# Refining a minibinder against ribosomal protein uL6

The binder covered a surface of bacterial large ribosomal subunit protein uL6 that combines a hydrophobic helical patch, strands bearing exposed tyrosines, and scattered charged side chains.

Target sequence: MSRIGKKPVVIPSGVTVEKKENLLTVKGPKGQLQFDINENVDVAIEEKEVVVTRRDEKKFSKSIHGTTRAIINNLVVGVSEGFTKELVLHGVGYKMEVSGKYLILSLGYSHPIYFYIPEGITMEPTQPISNTSSLKITGIDKVLIGMVASKIRSMRKPEPYKGKGFRYKDEHIIRKAGKAAKK

Starting binder, a 90-residue helical minibinder: MIEEKARRFLESLRNDGGLYERMEREAEEEVRELREKYGNSRIAKYLAIVLAQLASDKMLEKGVPEEDRNDIIEILEKIFLREFEERRRQ

Structure prediction before any mutation:
């Protein structure tokens, strides 16, 4: 029975990891995050690493083991380095600006969209250049960044023909013209 | 008073024939995969954020002045978070 099938999570300098019962608290230079550990995994905190072990070899325990390790790694990276996700917006007349707690989006609809920027998220839009602008979304909570980025992208999904709309910066847009879709 | 404006706006959502119930269902659907990954921990915060965004989408329709929107949404997020945390303890 292999309880340690994947590498431990390394604790970088400046990050502390504490566990009280099933509550894991991860603190670093950029803030702190917490996570409730599933009962089917055990988490051991060692000097420079966090070791996640599963209770048995059942399929559910193997699944939650991998998920738990990935989550803890993201907590550690979030409080130490932070996360950034970038969207690219293409389209004539499309633009974005931050006003107070809102990202205001002009996306070709009859009125602009006011998107509430949650606590813990910073958004930095650029001015359009050649009908293209970008949005940098920054924070320590990778889950929240993903939720927010996905929601914003959904407001004007990329068109397959002209590429108009939002895309993730490294997203490949499927096009009818061949190999360009691979980049 | 801005707190009174926020409560009136929230009441307008809750009294609009099924609207608020549909908003809550939409928020729950949006966080469904997160609940599967994280269990019930941290879900109250994500639900409060999504519900606040859905409420914000209704501010123009409900006649909320632009200058009040920042303060009202901040108050609503706190209200939603408190309510979802109370449900989690039950």
């Amino acid at each position: 029975m292999s309880r340690i099938g994947k590498k431990p999570v390394v604790i970088p300098s400046g990050v502390t990891v504490e566990k009280k019962e099933n509550l894991l608290t991860v603190k670093g230079p950029k803030g702190q995050l917490q996570f409730d550990i599933n009962e089917n995994v055990d988490v051991a905190i060692e000097e420079k690493e966090v070791v996640v072990t599963r209770r048995d070899e059942k399929k559910f325990s193997k699944s939650i083991h991998g998920t738990t390790r990935a989550i803890i790694n993201n907590l550690v990276v979030g409080v130490s380095e932070g996360f950034t996700k970038e969207l690219v917006l293409h389209g004539v007349g499309y633009k974005m600006e931050v006003s107070g707690k809102y990202l205001i989006l002009s996306l070709g609809y009859s009125h602009p969209i006011y998107f509430y920027i949650p606590e813990g998220i910073t958004m930095e839009p650029t001015q359009p250049i050649s009908n293209t602008s970008s949005l940098k979304i920054t924070g320590i909570d990778k889950v929240l960044i993903g939720m927010v980025a996905s929601k914003i992208r959904s407001m004007r999904k990329p068109e397959p023909y002209k590429g108009k709309g939002f895309r993730y910066k490294d997203e490949h847009i499927i096009r009818k013209a061949g190999k360009a879709a691979k980049k | 008073m801005i707190e009174e404006k926020a409560r009136r706006f929230l009441e307008s959502l809750r009294n609009d024939g099924g609207l608020y119930e549909r908003m809550e269902r939409e928020a729950e659907e949006e966080v469904r995969e997160l609940r599967e990954k994280y269990g019930n921990s941290r879900i109250a915060k994500y639900l409060a954020i999504v519900l606040a965004q859905l409420a914000s989408d209704k501010m123009l329709e409900k006649g909320v002045p632009e200058e009040d929107r920042n303060d009202i949404i901040e108050i609503l997020e706190k209200i939603f978070l408190r309510e979802f945390e109370e449900r989690r303890r039950q």

Every structure here was modeled, and every binding outcome is a prediction from those models rather than a measurement.

At the start, binder residues L34 and Y38 in helix 2 and Y46 and I49 in helix 3 covered the patch around target V143, L144 and M147. Farther along, helices 3 and 4 met target Y102, Y114 and Y116. Each round changed the running best and was judged against it.

## Round 1: I49→Q and Q53→D

Together, these helix 3 substitutions were computed to be unfavorable and were dropped. Binder Q49 still touched target P118 and L144, but brought a polar group to nonpolar neighbors. D53 stayed against target F115 while losing contact with Y116, including a backbone hydrogen bond. Binder S56 also lost its bond to target Y102. Either substitution could have been responsible.

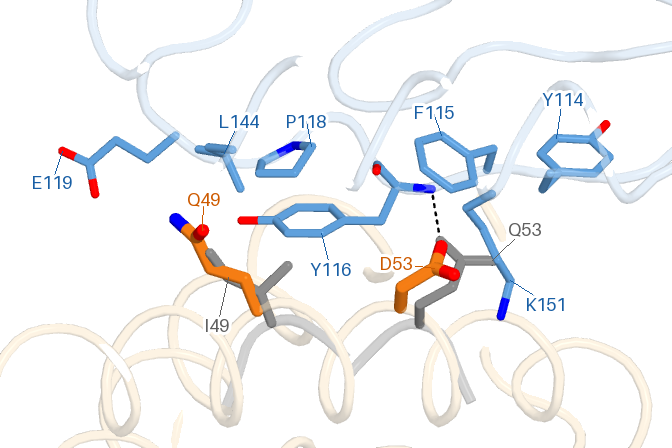
I49→Q and Q53→D near target F115, Y116, P118 and L144, with old side chains gray, new ones orange and target residues blue. In every panel, a dashed line is a polar contact in that particular model; the text counts only contacts that most of the models share.

## Round 2: R82→E

This charge reversal in helix 4 was predicted to be neutral, so the starting design stood. Neither side chain made lasting contact with the target, which probably explains the indifference.

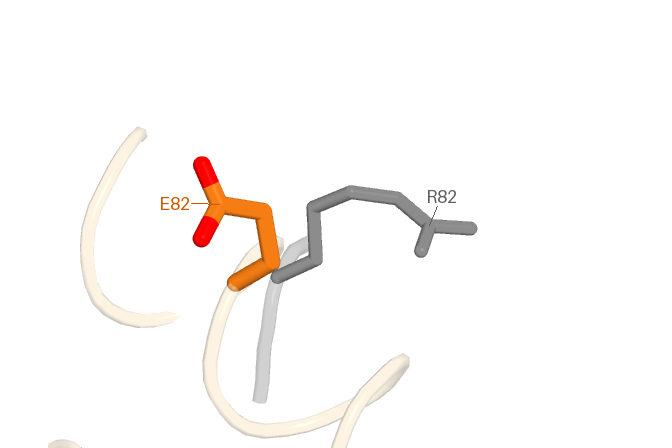
R82→E, with no target residue near enough to show.

## Round 3: Y46→R

Arginine at this helix 3 position was expected to hurt badly and was rejected. The tyrosine had hydrogen-bonded to target D141 while lying against V143, L144 and M147. Arginine formed a salt bridge with target D141 but left L144, and binder L34 lost touch with target M147. A charge pair apparently could not replace an aromatic ring on this hydrophobic patch.

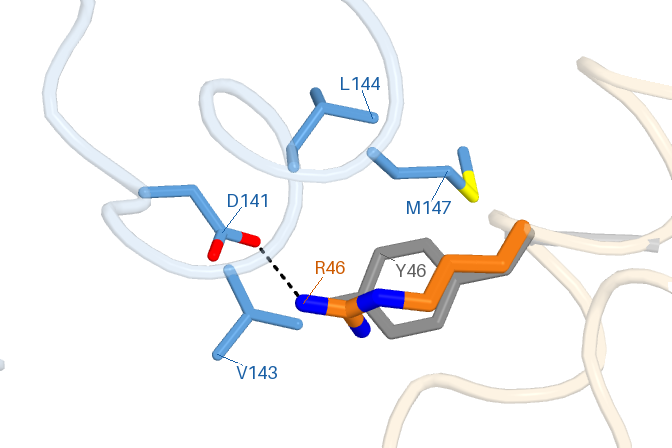
Y46→R among target D141, V143, L144 and M147.

## Round 4: I73→V

Trimming this helix 4 side chain was computed to be favorable, and V73 entered the running best. Isoleucine had rested on target Y102 and Y116, whereas valine touched only Y116 in this model. The contacts do not explain the gain, though a smaller residue may fit more easily beside the rings.

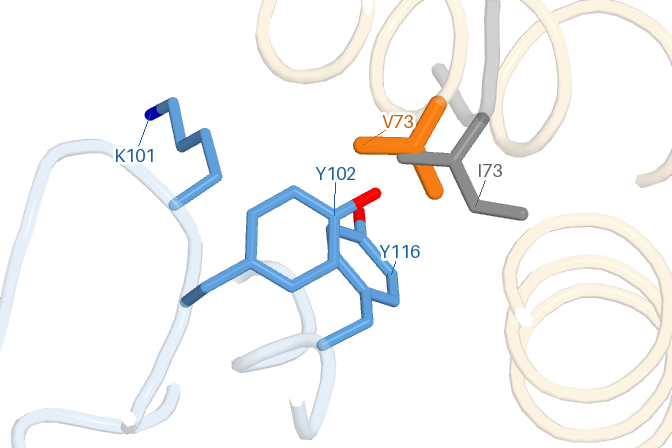
I73→V beside target K101, Y102 and Y116.

## Round 5: L60→M

Predicted binding hardly changed with this helix 3 substitution, and L60 stayed. Neither residue engaged the target consistently. Binder Q53 gained a hydrogen bond to the backbone of target Y114, without evident benefit.

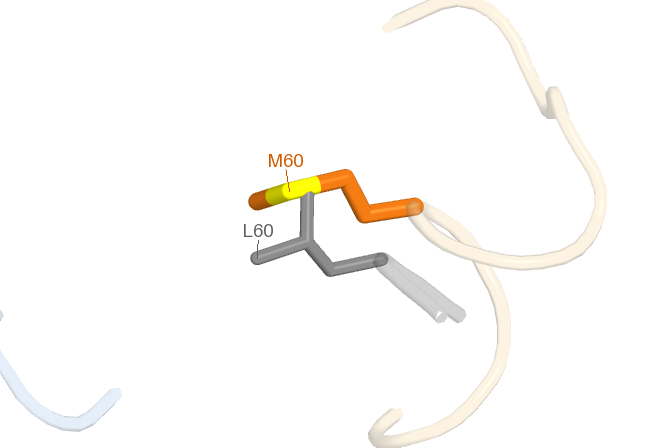
L60→M, with no target residue within drawing distance.

## Round 6: Q53→L

This substitution was expected to hurt and was discarded. Leucine preserved the packing on target F115 and Y116, but its side chain cannot hydrogen-bond to the Y116 backbone as glutamine did. That loss is a plausible cause, although several contacts elsewhere also came and went.

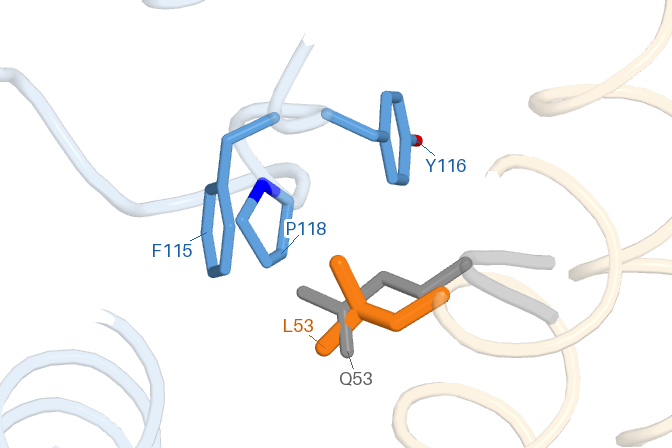
Q53→L next to target F115, Y116 and P118.

## Round 7: N70→S and E77→N

This helix 4 pair was expected to help, and both were carried forward. Binder S70 kept the hydrogen bond to the backbone of target K101 and the packing on K101 and Y102, giving up G100. Binder N77 still lay against target Y116, though without glutamate's hydrogen bond in this model.

Elsewhere, binder K45 gained a salt bridge to target D141, binder E66 bonded to target Y114, and binder R69 settled against target Y102. The shorter side chains may have improved the overall seating, but neither can be credited alone.

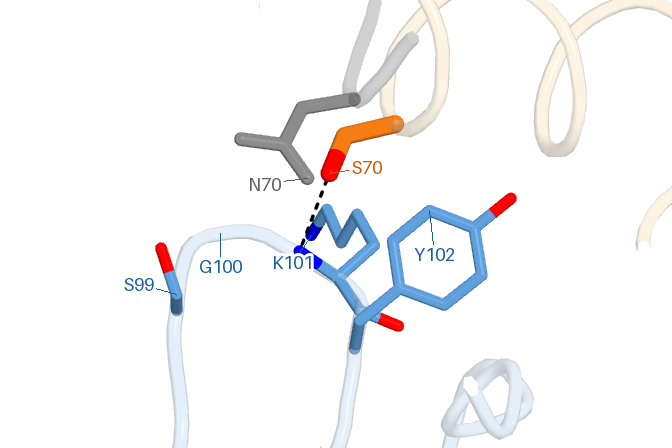
N70→S near target G100, K101 and Y102.

## Round 8: K45→H and R69→K

The computed effect was unfavorable, so neither was kept. In helix 3, histidine exchanged the salt bridge with target D141 for a glancing contact with L144. In helix 4, lysine still leaned on target Y102, but the hydrogen bond from the binder's backbone to that tyrosine disappeared. Either polar loss may have mattered.

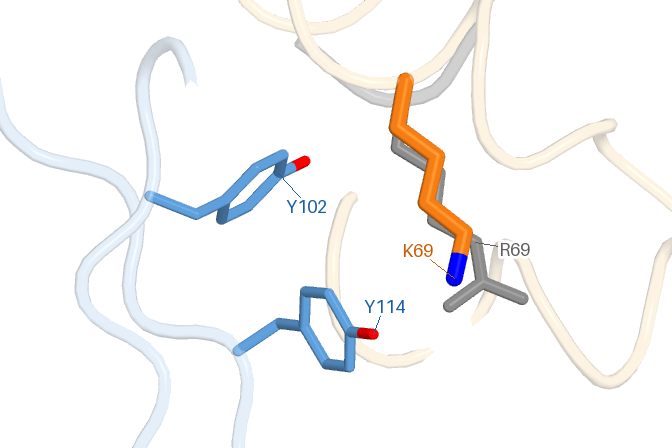
R69→K beside target Y102 and Y114.

## Round 9: S56→A

Removing this helix 3 hydroxyl was computed to be strongly unfavorable, and serine remained. Alanine still touched target Y102 but could not hydrogen-bond to it. With no other contact changing, that bond appears especially valuable.

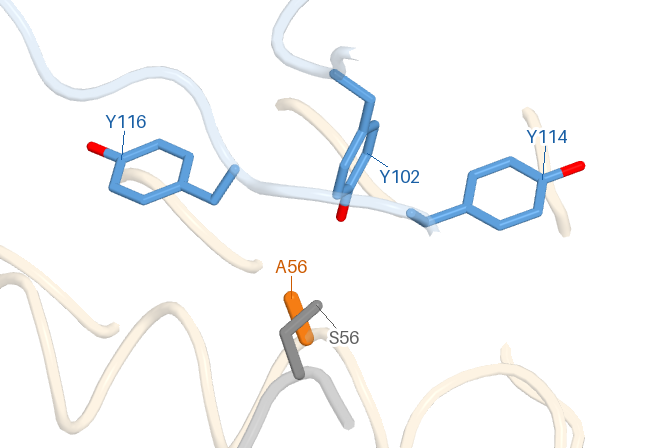
S56→A with target Y102, Y114 and Y116.

## Round 10: E74→D

Shortening this helix 4 acid was expected to help, and D74 joined the running best. Aspartate retained the packing and salt bridge with target K101 and added a hydrogen bond to target Y116. With one less methylene, the carboxylate seemingly sat where it could serve both partners.

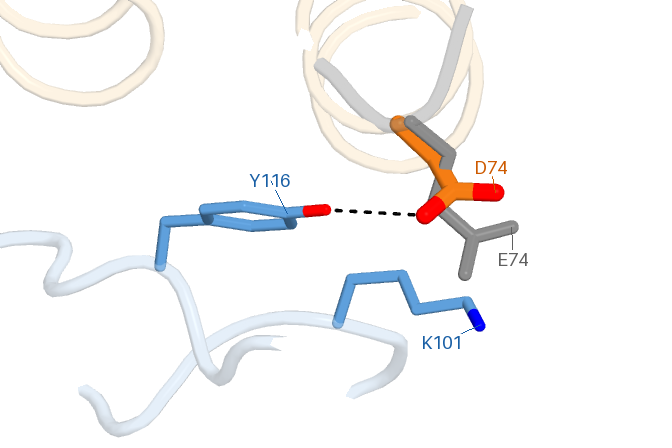
E74→D near target K101 and Y116.

## Round 11: S56→M and S70→Y

In combination, these were expected to hurt severely and were set aside. Binder M56 touched target Y102 without hydrogen-bonding to it, as alanine had. Binder Y70 bonded to that tyrosine through its own backbone but lost the bond to the backbone of target K101. Farther away, binder S41 lost its hydrogen bonds to target D36. Round 9 suggests that losing S56 could account for much of the damage, leaving the share of Y70 uncertain.

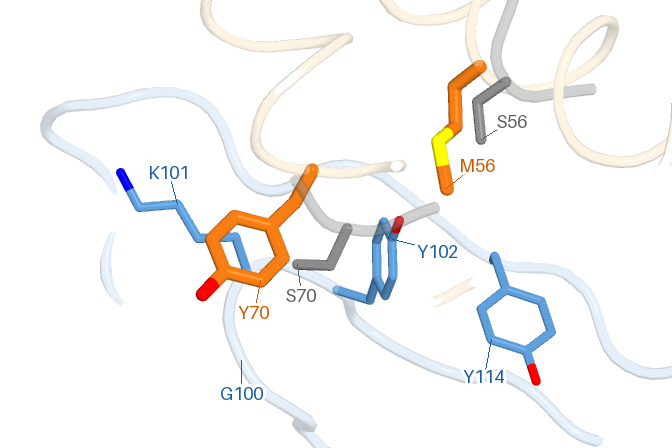
S56→M and S70→Y around target K101, Y102 and Y114.

## Round 12: D57→E and D74→E

Lengthening both acids was computed to be unfavorable, and the aspartates stayed. In helix 3, D57 had no stable partner and E57 only grazed target K151. Binder E74 kept its salt bridge with target K101 but lost the bond to Y116. This reversal of round 10 is the likelier cause, although binder Q53 also lost a bond to the backbone of target Y114.

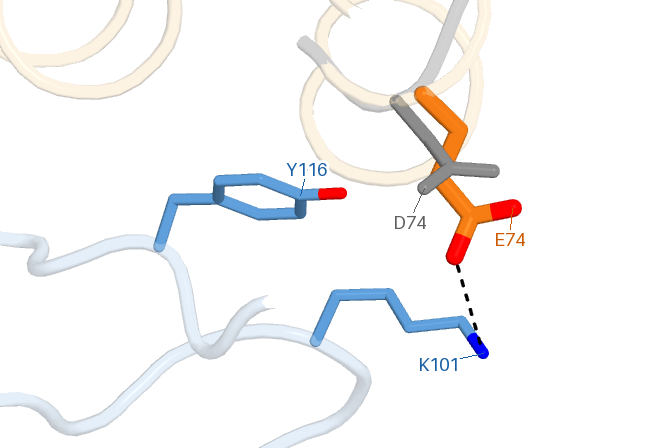
D74→E beside target K101 and Y116.

## Round 13: S70→D and N77→A

These substitutions were expected to hurt, leaving the running best unchanged. Binder D70 held the backbone bond to target K101 but touched G100 instead of Y102. Binder N77 had by now formed a hydrogen bond to target Y116, which alanine could only rest against. Binder Q53 and E66 also lost their bonds to target Y114, so the cost cannot be traced to one change.

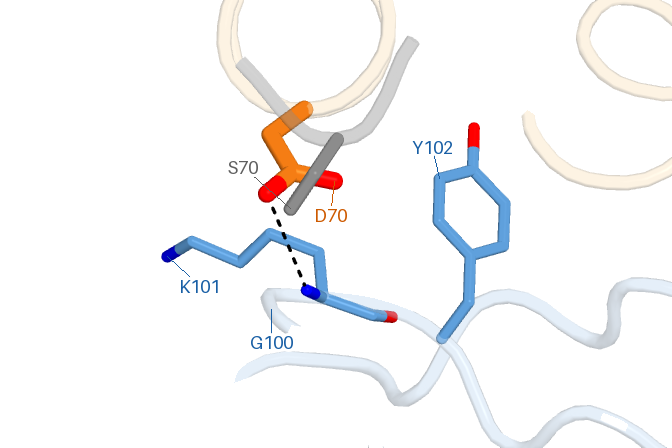
S70→D with target G100, K101 and Y102.

## Round 14: Q53→D

On its own, this substitution was computed to be unfavorable and was not adopted. Glutamine had hydrogen-bonded to the backbones of both target Y114 and Y116, while aspartate bonded only to Y116. Glutamine's longer side chain can both donate and accept hydrogen bonds, which may explain why neither aspartate nor leucine matched it along this strand.

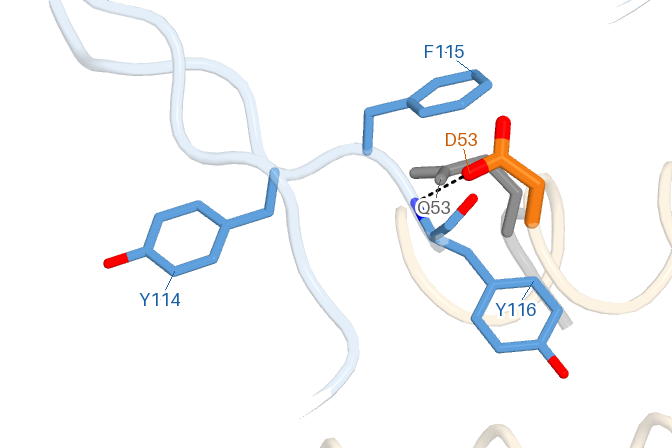
Q53→D alongside target Y114, F115 and Y116.

## Round 15: E30→W

Tryptophan in helix 2 was expected to hurt greatly, so E30 was retained. The ring lay against target K151, but glutamate's salt bridge to that lysine was gone. Binder S41 also lost its hydrogen bonds to target D36, and binder S70 its contact with target Y102. Both the missing charge and the added bulk may have contributed.

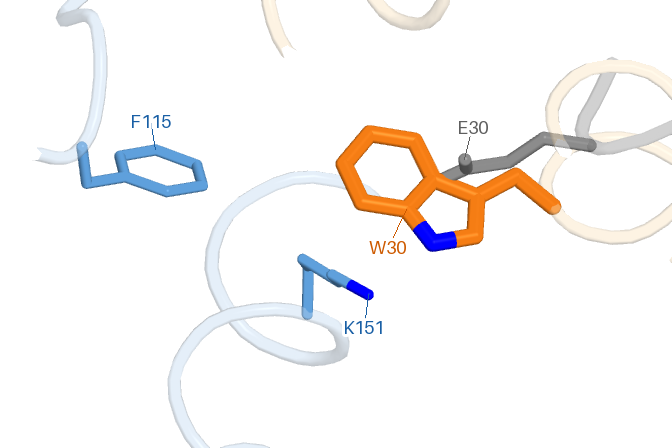
E30→W near target F115 and K151.

## The resulting design

The overall best design, reached in round 10, carried I73→V, N70→S, E77→N and E74→D, all in helix 4. It was computed to be far more favorable than the start, with a confidently predicted interface.

Final sequence: MIEEKARRFLESLRNDGGLYERMEREAEEEVRELREKYGNSRIAKYLAIVLAQLASDKMLEKGVPEEDRSDIVDILNKIFLREFEERRRQ

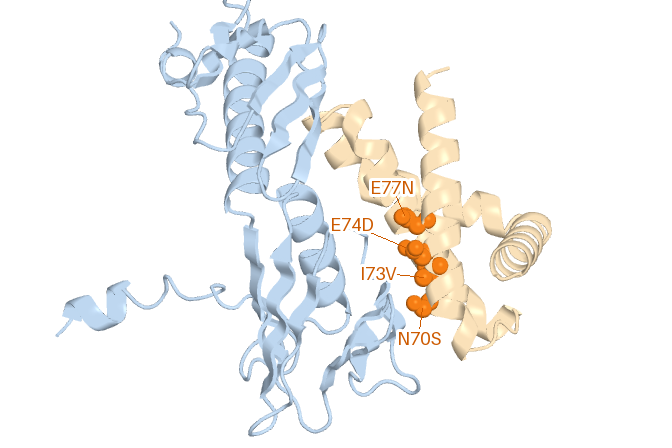
The whole final complex, with the target pale blue, the binder pale orange and side chains that differ from the start as orange spheres.

## What this target wants from a binder

The predictions favored nonpolar cover for target V143, L144 and M147, supplied by binder L34, Y38, I49 and the aromatic Y46. Around that patch they favored complementary charges, with acidic binder E30 facing target K151 and basic binder R42 and K45 facing target D141.

Along the strands, they favored well-placed hydrogen bonds: a serine hydroxyl at binder position 56 for target Y102, and a glutamine amide at 53 for the backbone of target Y114 and Y116. In helix 4, compact side chains suited target K101, Y102 and Y116. Binder V73 and D74 were each supported individually, and S70 and N77 only as a pair.

The models argued against trading the ring at binder position 46 for a charge, replacing the acid at 30 with bulk, removing the hydroxyl at 56 or the amide at 53, and lengthening the acid at 74. Substitutions at 60 and 82, which lacked lasting target contacts, offered no predicted gain.